# Substitutions in a minibinder against a bacterial retroviral-type aspartyl protease

The binder covered a stretch of the protease surface running from a proline-rich loop, across several strands, to a helix bearing a phenylalanine and a glutamate. The effects reported here come from computed structures, not measurements, and real binding may differ.

Target: MGTFHVKFTIRNPANPERSLHLEGLVDSGAHFTQVPMTLLEQIGLIPFGTRRVQYADGTVISKPVASAEIQIGDEVTPTVILCGGPSDLILLGAFTLEGLNLGVDPVRKTLVPLIAPQA

Starting 90-residue minibinder: MKKKKKKKEKRPVRRGRRMLIRLKRFLKRVKKKLKKKHHHDKDDDRELERLSERVEAYYNYTSQRYPDLKEKLKEVKKVLDKIKKFLKKQ

Predicted structure:
């Protein structure tokens, strides 16, 4: 439906040469991109705070967050990353995709450029 | 003779300037929302929260990537802190 995998690069803002090439699940229900903490540590990303997030069952959890740069194709954006546990999926969230000017085509299971209407 | 202390604009300097411009735009929209207070509703709070998330992402990225710009980012940080306090009360 609206889920498929996309390759992306994540970079440490302070040291952009420290990066990872990852594959993440595009999930229509995720607002923030999530990456397991063990991967973020490999490129020196350090959480700067926490964010409260709500799951579908209504529970609210505080998760650590880090700052990163994400690149897909020629598009690059600064973004907030939820620091996940070791068993959490790598998710690409709507906040990051909007920053990249990318939308989701759920039928073709691909990312497409956003064309913003001008009034 | 000549003076050519000419400062070449490298790619990282250009990117830092673009980030500051985007931050200024976001900040202007946020200040406008904060000043308009005769009526408070949930749509305005959600839009302010969305804007603040974008400002925070650019602020944290820029301050880490371009530490020389920290002084120019002080006003952004102050406004971001005000937004967070305002939204926390909601």
């Amino acid at each position: 439906m609206g889920t498929f995998h996309v390759k992306f690069t994540i970079r440490n803002p302070a040291n952009p040469e420290r990066s990872l090439h990852l594959e993440g699940l595009v999930d229509s229900g995720a607002h923030f991109t999530q990456v397991p903490m063990t991967l973020l540590e490999q490129i020196g990303l350090i959480p700067f705070g926490t964010r409260r997030v709500q799951y579908a069952d209504g529970t609210v959890i505080s998760k650590p967050v880090a700052s990163a740069e994400i690149q897909i194709g020629d598009e690059v954006t600064p973004t907030v990353i939820l620091c996940g546990g070791p068993s959490d999926l790598i998710l690409l969230g709507a906040f990051t995709l909007e920053g990249l000017n990318l939308g989701v085509d759920p039928v073709r299971k691909t990312l497409v450029p956003l064309i913003a209407p001008q009034a | 003779m000549k003076k050519k202390k000419k400062k070449k604009e490298k790619r990282p300097v250009r990117r830092g300037r673009r980030m500051l411009i985007r931050l200024k735009r976001f900040l202007k929209r946020v200040k406008k929302k904060l000043k308009k207070k005769h009526h408070h509703d949930k749509d305005d709070d959600r839009e302010l929260e969305r804007l603040s998330e974008r400002v925070e992402a650019y602020y944290n990225y820029t301050s880490q990537r371009y530490p020389d710009l920290k002084e120019k980012l002080k006003e952004v940080k102050k406004v971001l802190d005000k937004i967070k306090k305002f939204l926390k009360k909601q």

The binder's second helix formed the starting interface. At one end, its Arg50, Glu53, Arg54 and Ala57 met a target patch comprising His31, Phe32, Phe95 and Glu98. At the other, its Tyr61 and Arg65 lay against target Pro13. Each design was compared with the reference, the best sequence up to that point. Substituted positions lay in the binder's second helix unless noted.

## Y58F, Q64K and R65V

These substitutions were predicted to be severely damaging. No reliable binding arrangement emerged, so new contacts could not be assessed. Arg65 had rested against target Pro13 and Pro16, which a short valine may struggle to reach.

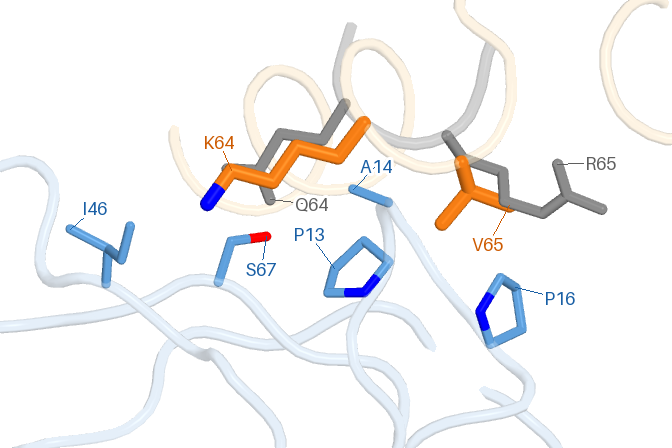
R65V and Q64K overlaid on the reference pose near target Pro13, Ala14 and Pro16, with old side chains gray, new ones orange and target residues blue. These views use one predicted model apiece and draw its polar contacts as dashes; only those that persist from model to model count as bonds in the text.

## R50K, Y58R and Q64K

This set was also predicted to be severely damaging, leaving the binder's placement uncertain. Lysine could in principle retain Arg50's salt bridge to target Glu98, but Y58R put a charge where a ring had met target Pro78, plausibly a poor match.

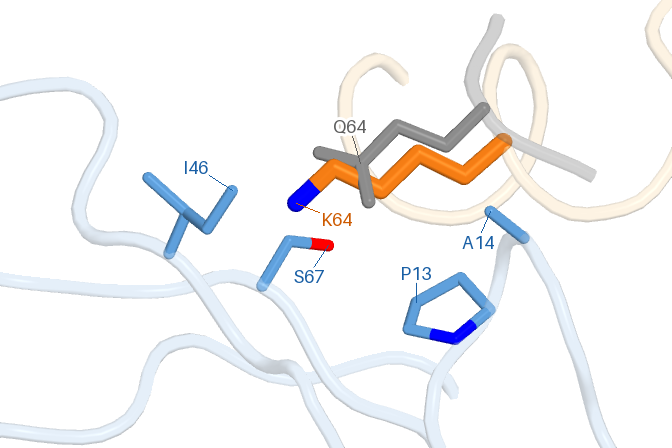
Q64K overlaid on the reference pose near target Pro13, Ala14 and Ser67.

## E56D, Y58L and Y61F

The prediction was that these substitutions were tolerated, and the reference stayed. Asp56 kept the salt bridge to target Arg51, and Leu58 still touched target Pro78. Phe61 lost tyrosine's hydrogen bond to target Glu69 but retained the ring contacts, while its backbone bonded to target Ser67. Preserving charge and nonpolar bulk apparently sufficed.

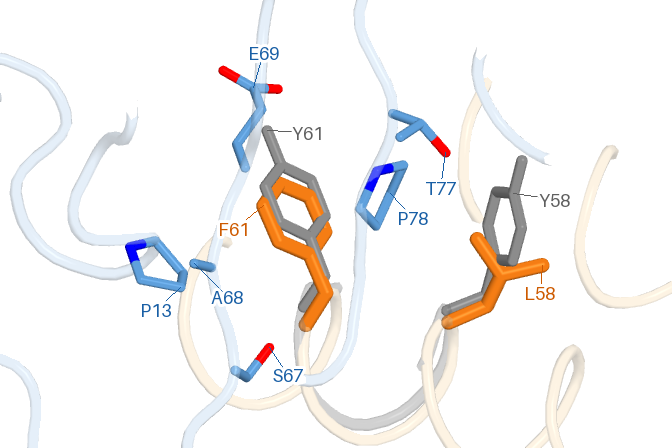
Y61F and Y58L beside target Ser67, Glu69 and Pro78.

## E53F, A57G and Y61V

Severe damage was predicted for this combination. Phe53 reached target Arg51 and Val80 but lost glutamate's hydrogen bond to target His31. Gly57 gave up alanine's fit against target Thr79 and Phe95, and Val61 could not hydrogen-bond to target Glu69. The binder shifted, and its Arg54 lost a bond to the Phe95 backbone.

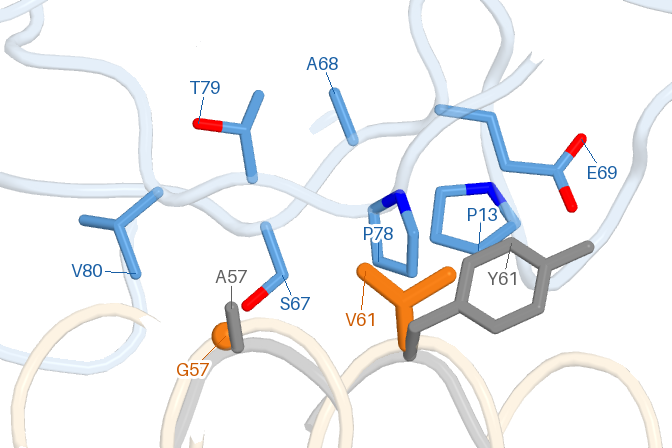
Y61V and A57G near target Pro13, Glu69, Pro78 and Thr79.

## R54I, Q64L and R65M

Together these were predicted to be highly damaging, and the complex could not be modelled with confidence. Arg54 had lain against target Phe95, hydrogen-bonded to its backbone and paired with target Glu98. Isoleucine can supply neither polar interaction, a possible cause.

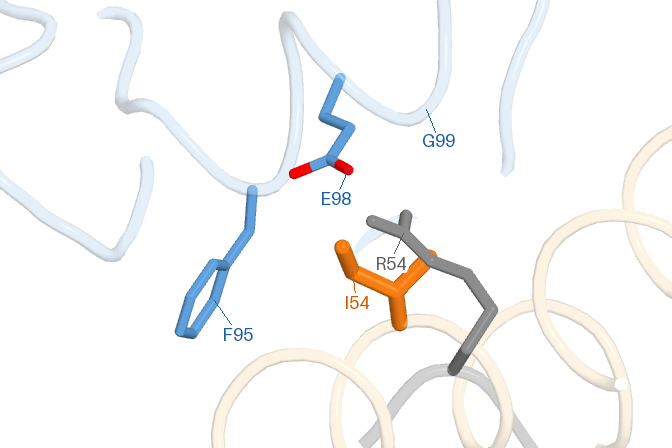
R54I with target Phe95, Glu98 and Gly99.

## R50Y, E56Q and Y58L

This design's substitutions were predicted to be strongly damaging, with no dependable pose. Leu58 had appeared in a tolerated set, so suspicion fell more on removing the charges that paired with target Glu98 and Arg51.

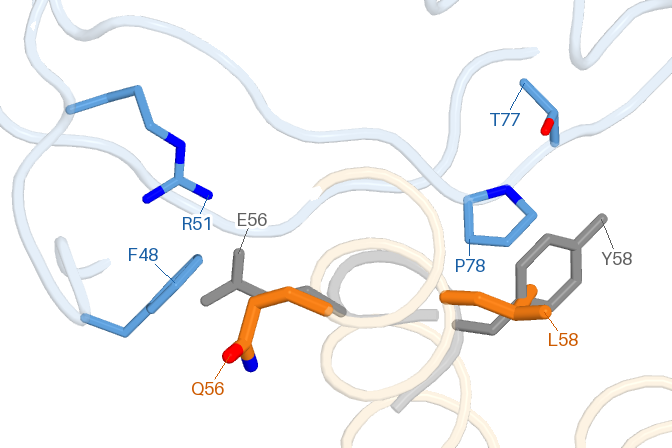
Y58L and E56Q overlaid on the reference pose near target Phe48, Arg51 and Pro78.

## Y58A, Y61T and Q64L

The three changes were predicted to be severely damaging. Ala58 only grazed target Pro78, Thr61 lost contact with target Glu69, and binder Asn60 left target Phe48. Leu64 settled against target Pro13 and Ala14, but this apparently could not offset removing both aromatic rings.

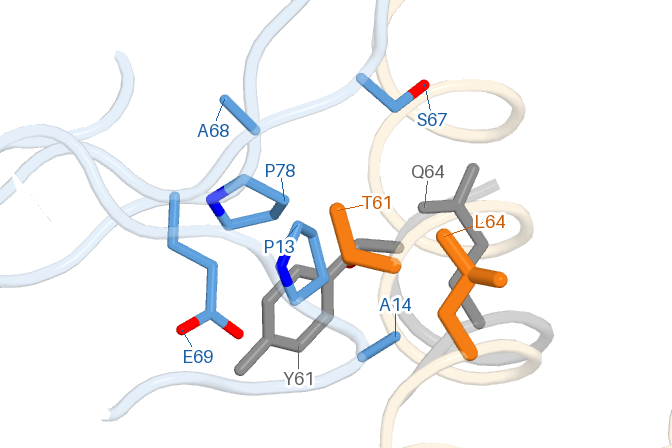
Y61T and Q64L near target Pro13, Ala14, Glu69 and Pro78.

## N60G, Q64L and K84Y

These substitutions were predicted to be advantageous and were carried into a new reference. Leu64 lay against target Pro13 and Ala14, a nonpolar spot that glutamine had only brushed. Tyr84, in the third helix, hydrogen-bonded to target Arg51, where lysine had made no lasting contact. Gly60 gave up target Phe48, while binder Glu56 gained contact with it and with target Val80. No single substitution could be credited.

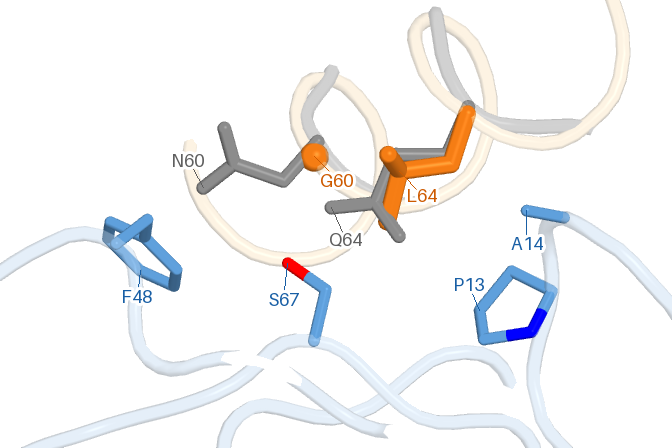
Q64L and N60G near target Pro13, Ala14, Phe48 and Ser67.

## E49L, E53A and Y61F

This trio was predicted to be damaging. Ala53 lost glutamate's polar links to target His31 and Arg51, and Phe61 lost the hydrogen bond to target Glu69. Binder Leu49 and Arg50 gained contact with target Phe95 as Arg54 and Ala57 lost it, apparently an unfavorable exchange.

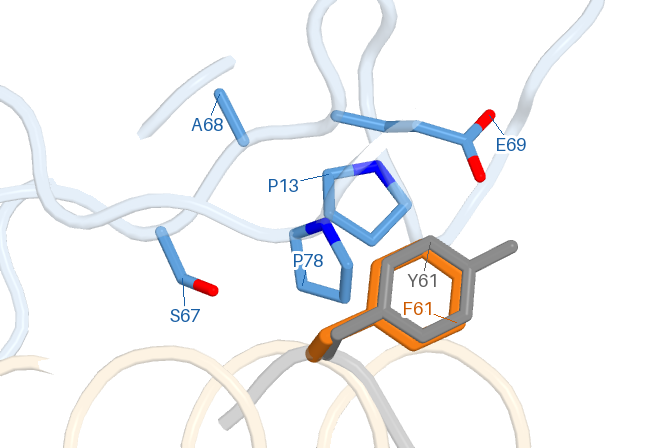
Y61F beside target Pro13, Glu69 and Pro78.

## R54K, E56R and Y58F

Predictions marked these changes as severely damaging, and no credible pose was found. E56R put a positive charge where glutamate had paired with target Arg51, probably causing repulsion. Lys54 kept its charge but lacked arginine's branched hydrogen-bonding group.

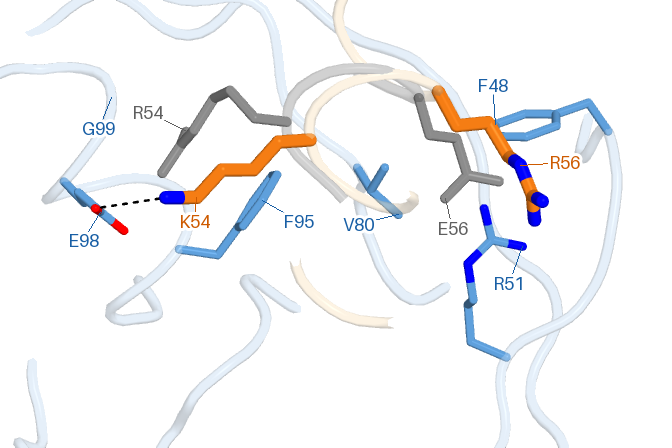
E56R and R54K near target Arg51, Phe95 and Glu98.

## E53A, Y61F and L64Q

The set was predicted to be very damaging. The side-chain hydrogen bonds to target His31 and Glu69 again disappeared, although Gln64 kept leucine's contacts and bonded to the backbone of target Ser67. The binder shifted, drawing its Arg54 and Ala57 off target Phe95. The greater damage than with E49L, E53A and Y61F tentatively favored leucine at 64.

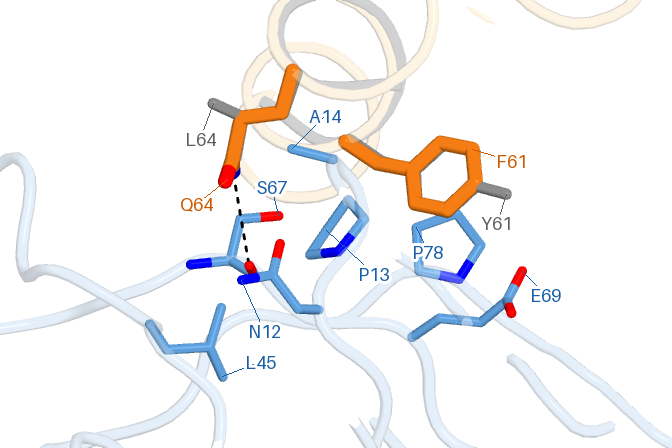
Y61F and L64Q near target Pro13, Ala14, Ser67 and Glu69.

## E49L, Y58W and K88D

This combination was predicted to be advantageous, and all three substitutions entered the reference. The contacts did not explain the gain. Leu49 made no persistent target contact, and Trp58 touched target Pro78 less than tyrosine had. Asp88, in the third helix, only skimmed target Arg52, although its negative charge may suit that neighbor better than lysine's positive one.

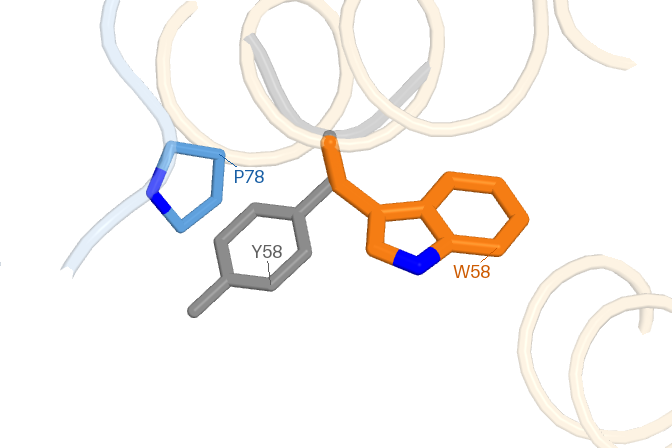
Y58W beside target Pro78.

## E53A, Y61F and I83A

These changes were predicted to be tolerated, leaving the reference in place. Hydrogen bonds to target His31 and Glu69 were lost, and binder Arg54 left target Phe95. However, binder Leu49 now met target His31, Phe32 and Phe95, perhaps compensating. Position 83, in the third helix, stayed clear of the target. The cost of E53A with Y61F thus seemed to depend on the surrounding sequence.

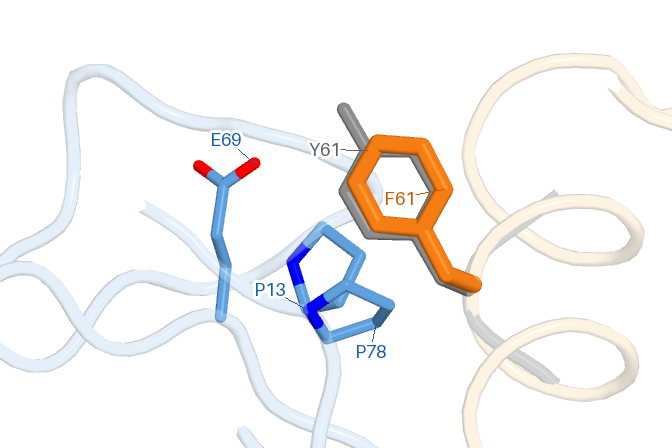
Y61F with target Pro13, Glu69 and Pro78.

## E56W, W58M and Y61F

A damaging effect was predicted here. Trp56 touched target Arg51 and Val80 but could not form glutamate's salt bridge, while Met58, like tryptophan, scarcely reached target Pro78. Hydrogen bonds from binder positions 53, 54 and 61 also vanished, suggesting that added bulk was a poor replacement for polar pairing.

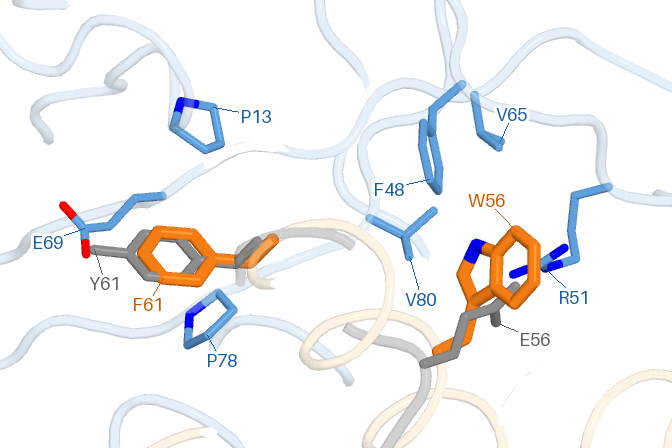
Y61F and E56W near target Arg51, Glu69, Pro78 and Val80.

## R50Y, R54H and W58F

These substitutions were predicted to be severely damaging. His54 still touched target Phe95 but lost both the backbone hydrogen bond and the salt bridge to target Glu98. Tyr50 traded arginine's contact with target His31 for a hydrogen bond to Glu98, and Phe58 rested on target Pro78. Neither gain appeared to make up for the losses.

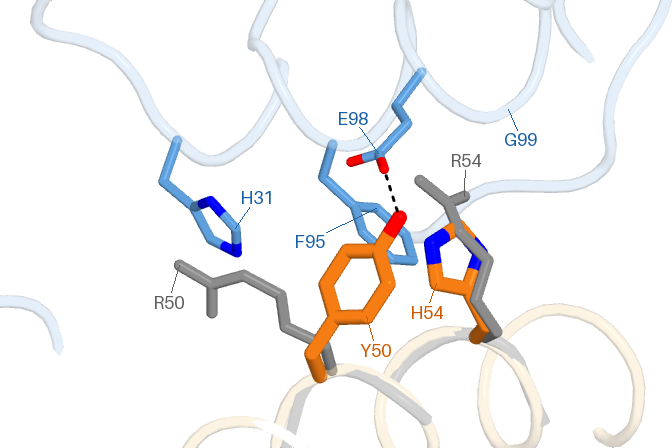
R54H and R50Y near target His31, Phe95 and Glu98.

## E53R, R54K and Y61K

Heavy damage was predicted for this set, which yielded no trustworthy pose. It reversed the charge beside target His31, altered the partner of target Glu98 and replaced the ring against target Pro13 and Pro78 with a charged chain. Any of these could have contributed.

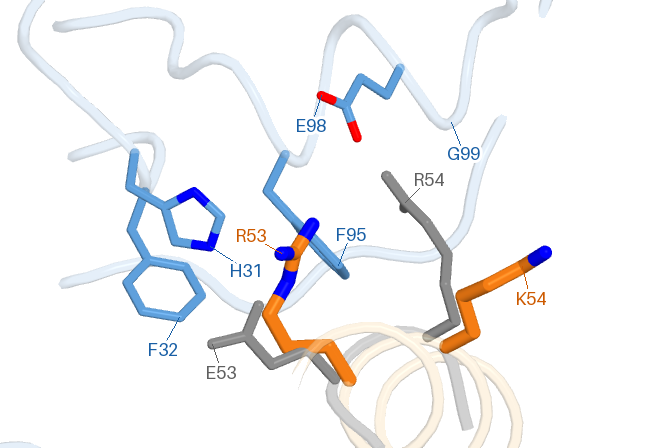
E53R and R54K overlaid on the reference pose near target His31, Phe95 and Glu98.

## E53Y, R54L and L64F

This group was likewise predicted to be severely damaging, and the binding mode was unresolved. Leu54 could not reproduce arginine's polar bonds, and the larger rings at 53 and 64 may have fitted poorly against target Phe32 and Pro13, respectively.

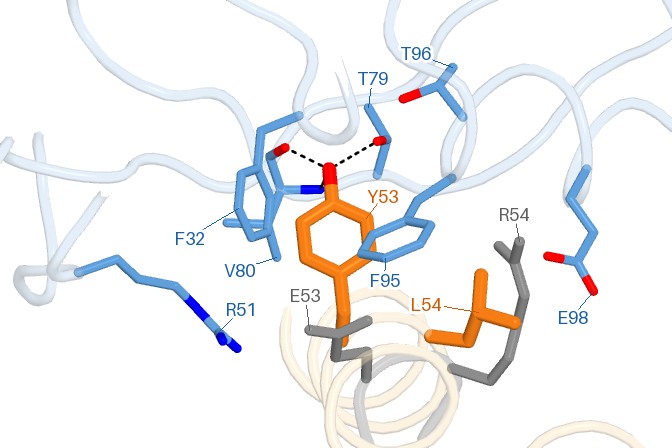
E53Y and R54L near target Phe32, Phe95 and Glu98.

## M1R, R54Y and E56A

The substitutions were predicted to be strongly damaging. Tyr54 touched target Phe95 and hydrogen-bonded to target Glu98 but lacked arginine's charge and backbone bond. Ala56 lost the salt bridge to target Arg51, and position 1, in a loop, remained out of contact. Binder Arg50 paired with Glu98, apparently without compensating.

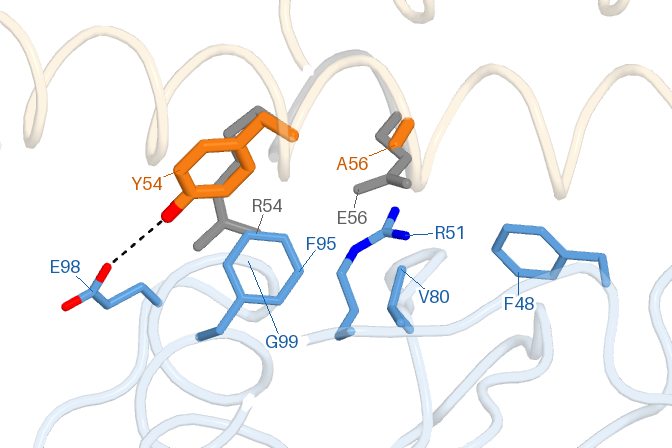
R54Y and E56A near target Arg51, Phe95 and Glu98.

## Final design and what the target favors

The best design carried E49L, Y58W, N60G, Q64L, K84Y and K88D. It was predicted to improve on the start, and its interface was modelled with confidence.

Final sequence: MKKKKKKKEKRPVRRGRRMLIRLKRFLKRVKKKLKKKHHHDKDDDRELLRLSERVEAWYGYTSLRYPDLKEKLKEVKKVLDKIYKFLDKQ

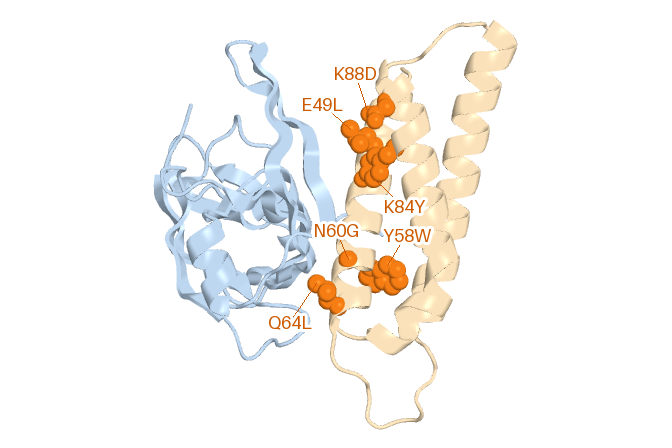
The final complex, with the target pale blue, the binder pale orange and side chains that differ from the start as orange spheres.

Because substitutions came in groups, preferences at single positions were inferences. The predictions favored arginine at binder position 54, facing target Phe95 and Glu98: every design that replaced it fared far worse, even with lysine. They also favored an acid at 56, opposite target Arg51, and an aromatic ring at 61, against target Pro13 and Pro78. Tyrosine there added a hydrogen bond to target Glu69, whereas phenylalanine was only sometimes tolerated.

Around this core, the favored binder had leucine at 64 against target Pro13 and Ala14, with Arg65 against target Pro13 and Pro16. It kept the small Ala57 beside target Thr79 and Phe95, and Glu53 bonded to target His31, although alanine at 53 was tolerated in one background. The predictions argued against removing or reversing the charges at 54 and 56, placing large aromatic or basic residues at 53, and replacing the ring at 61 with a small or charged side chain.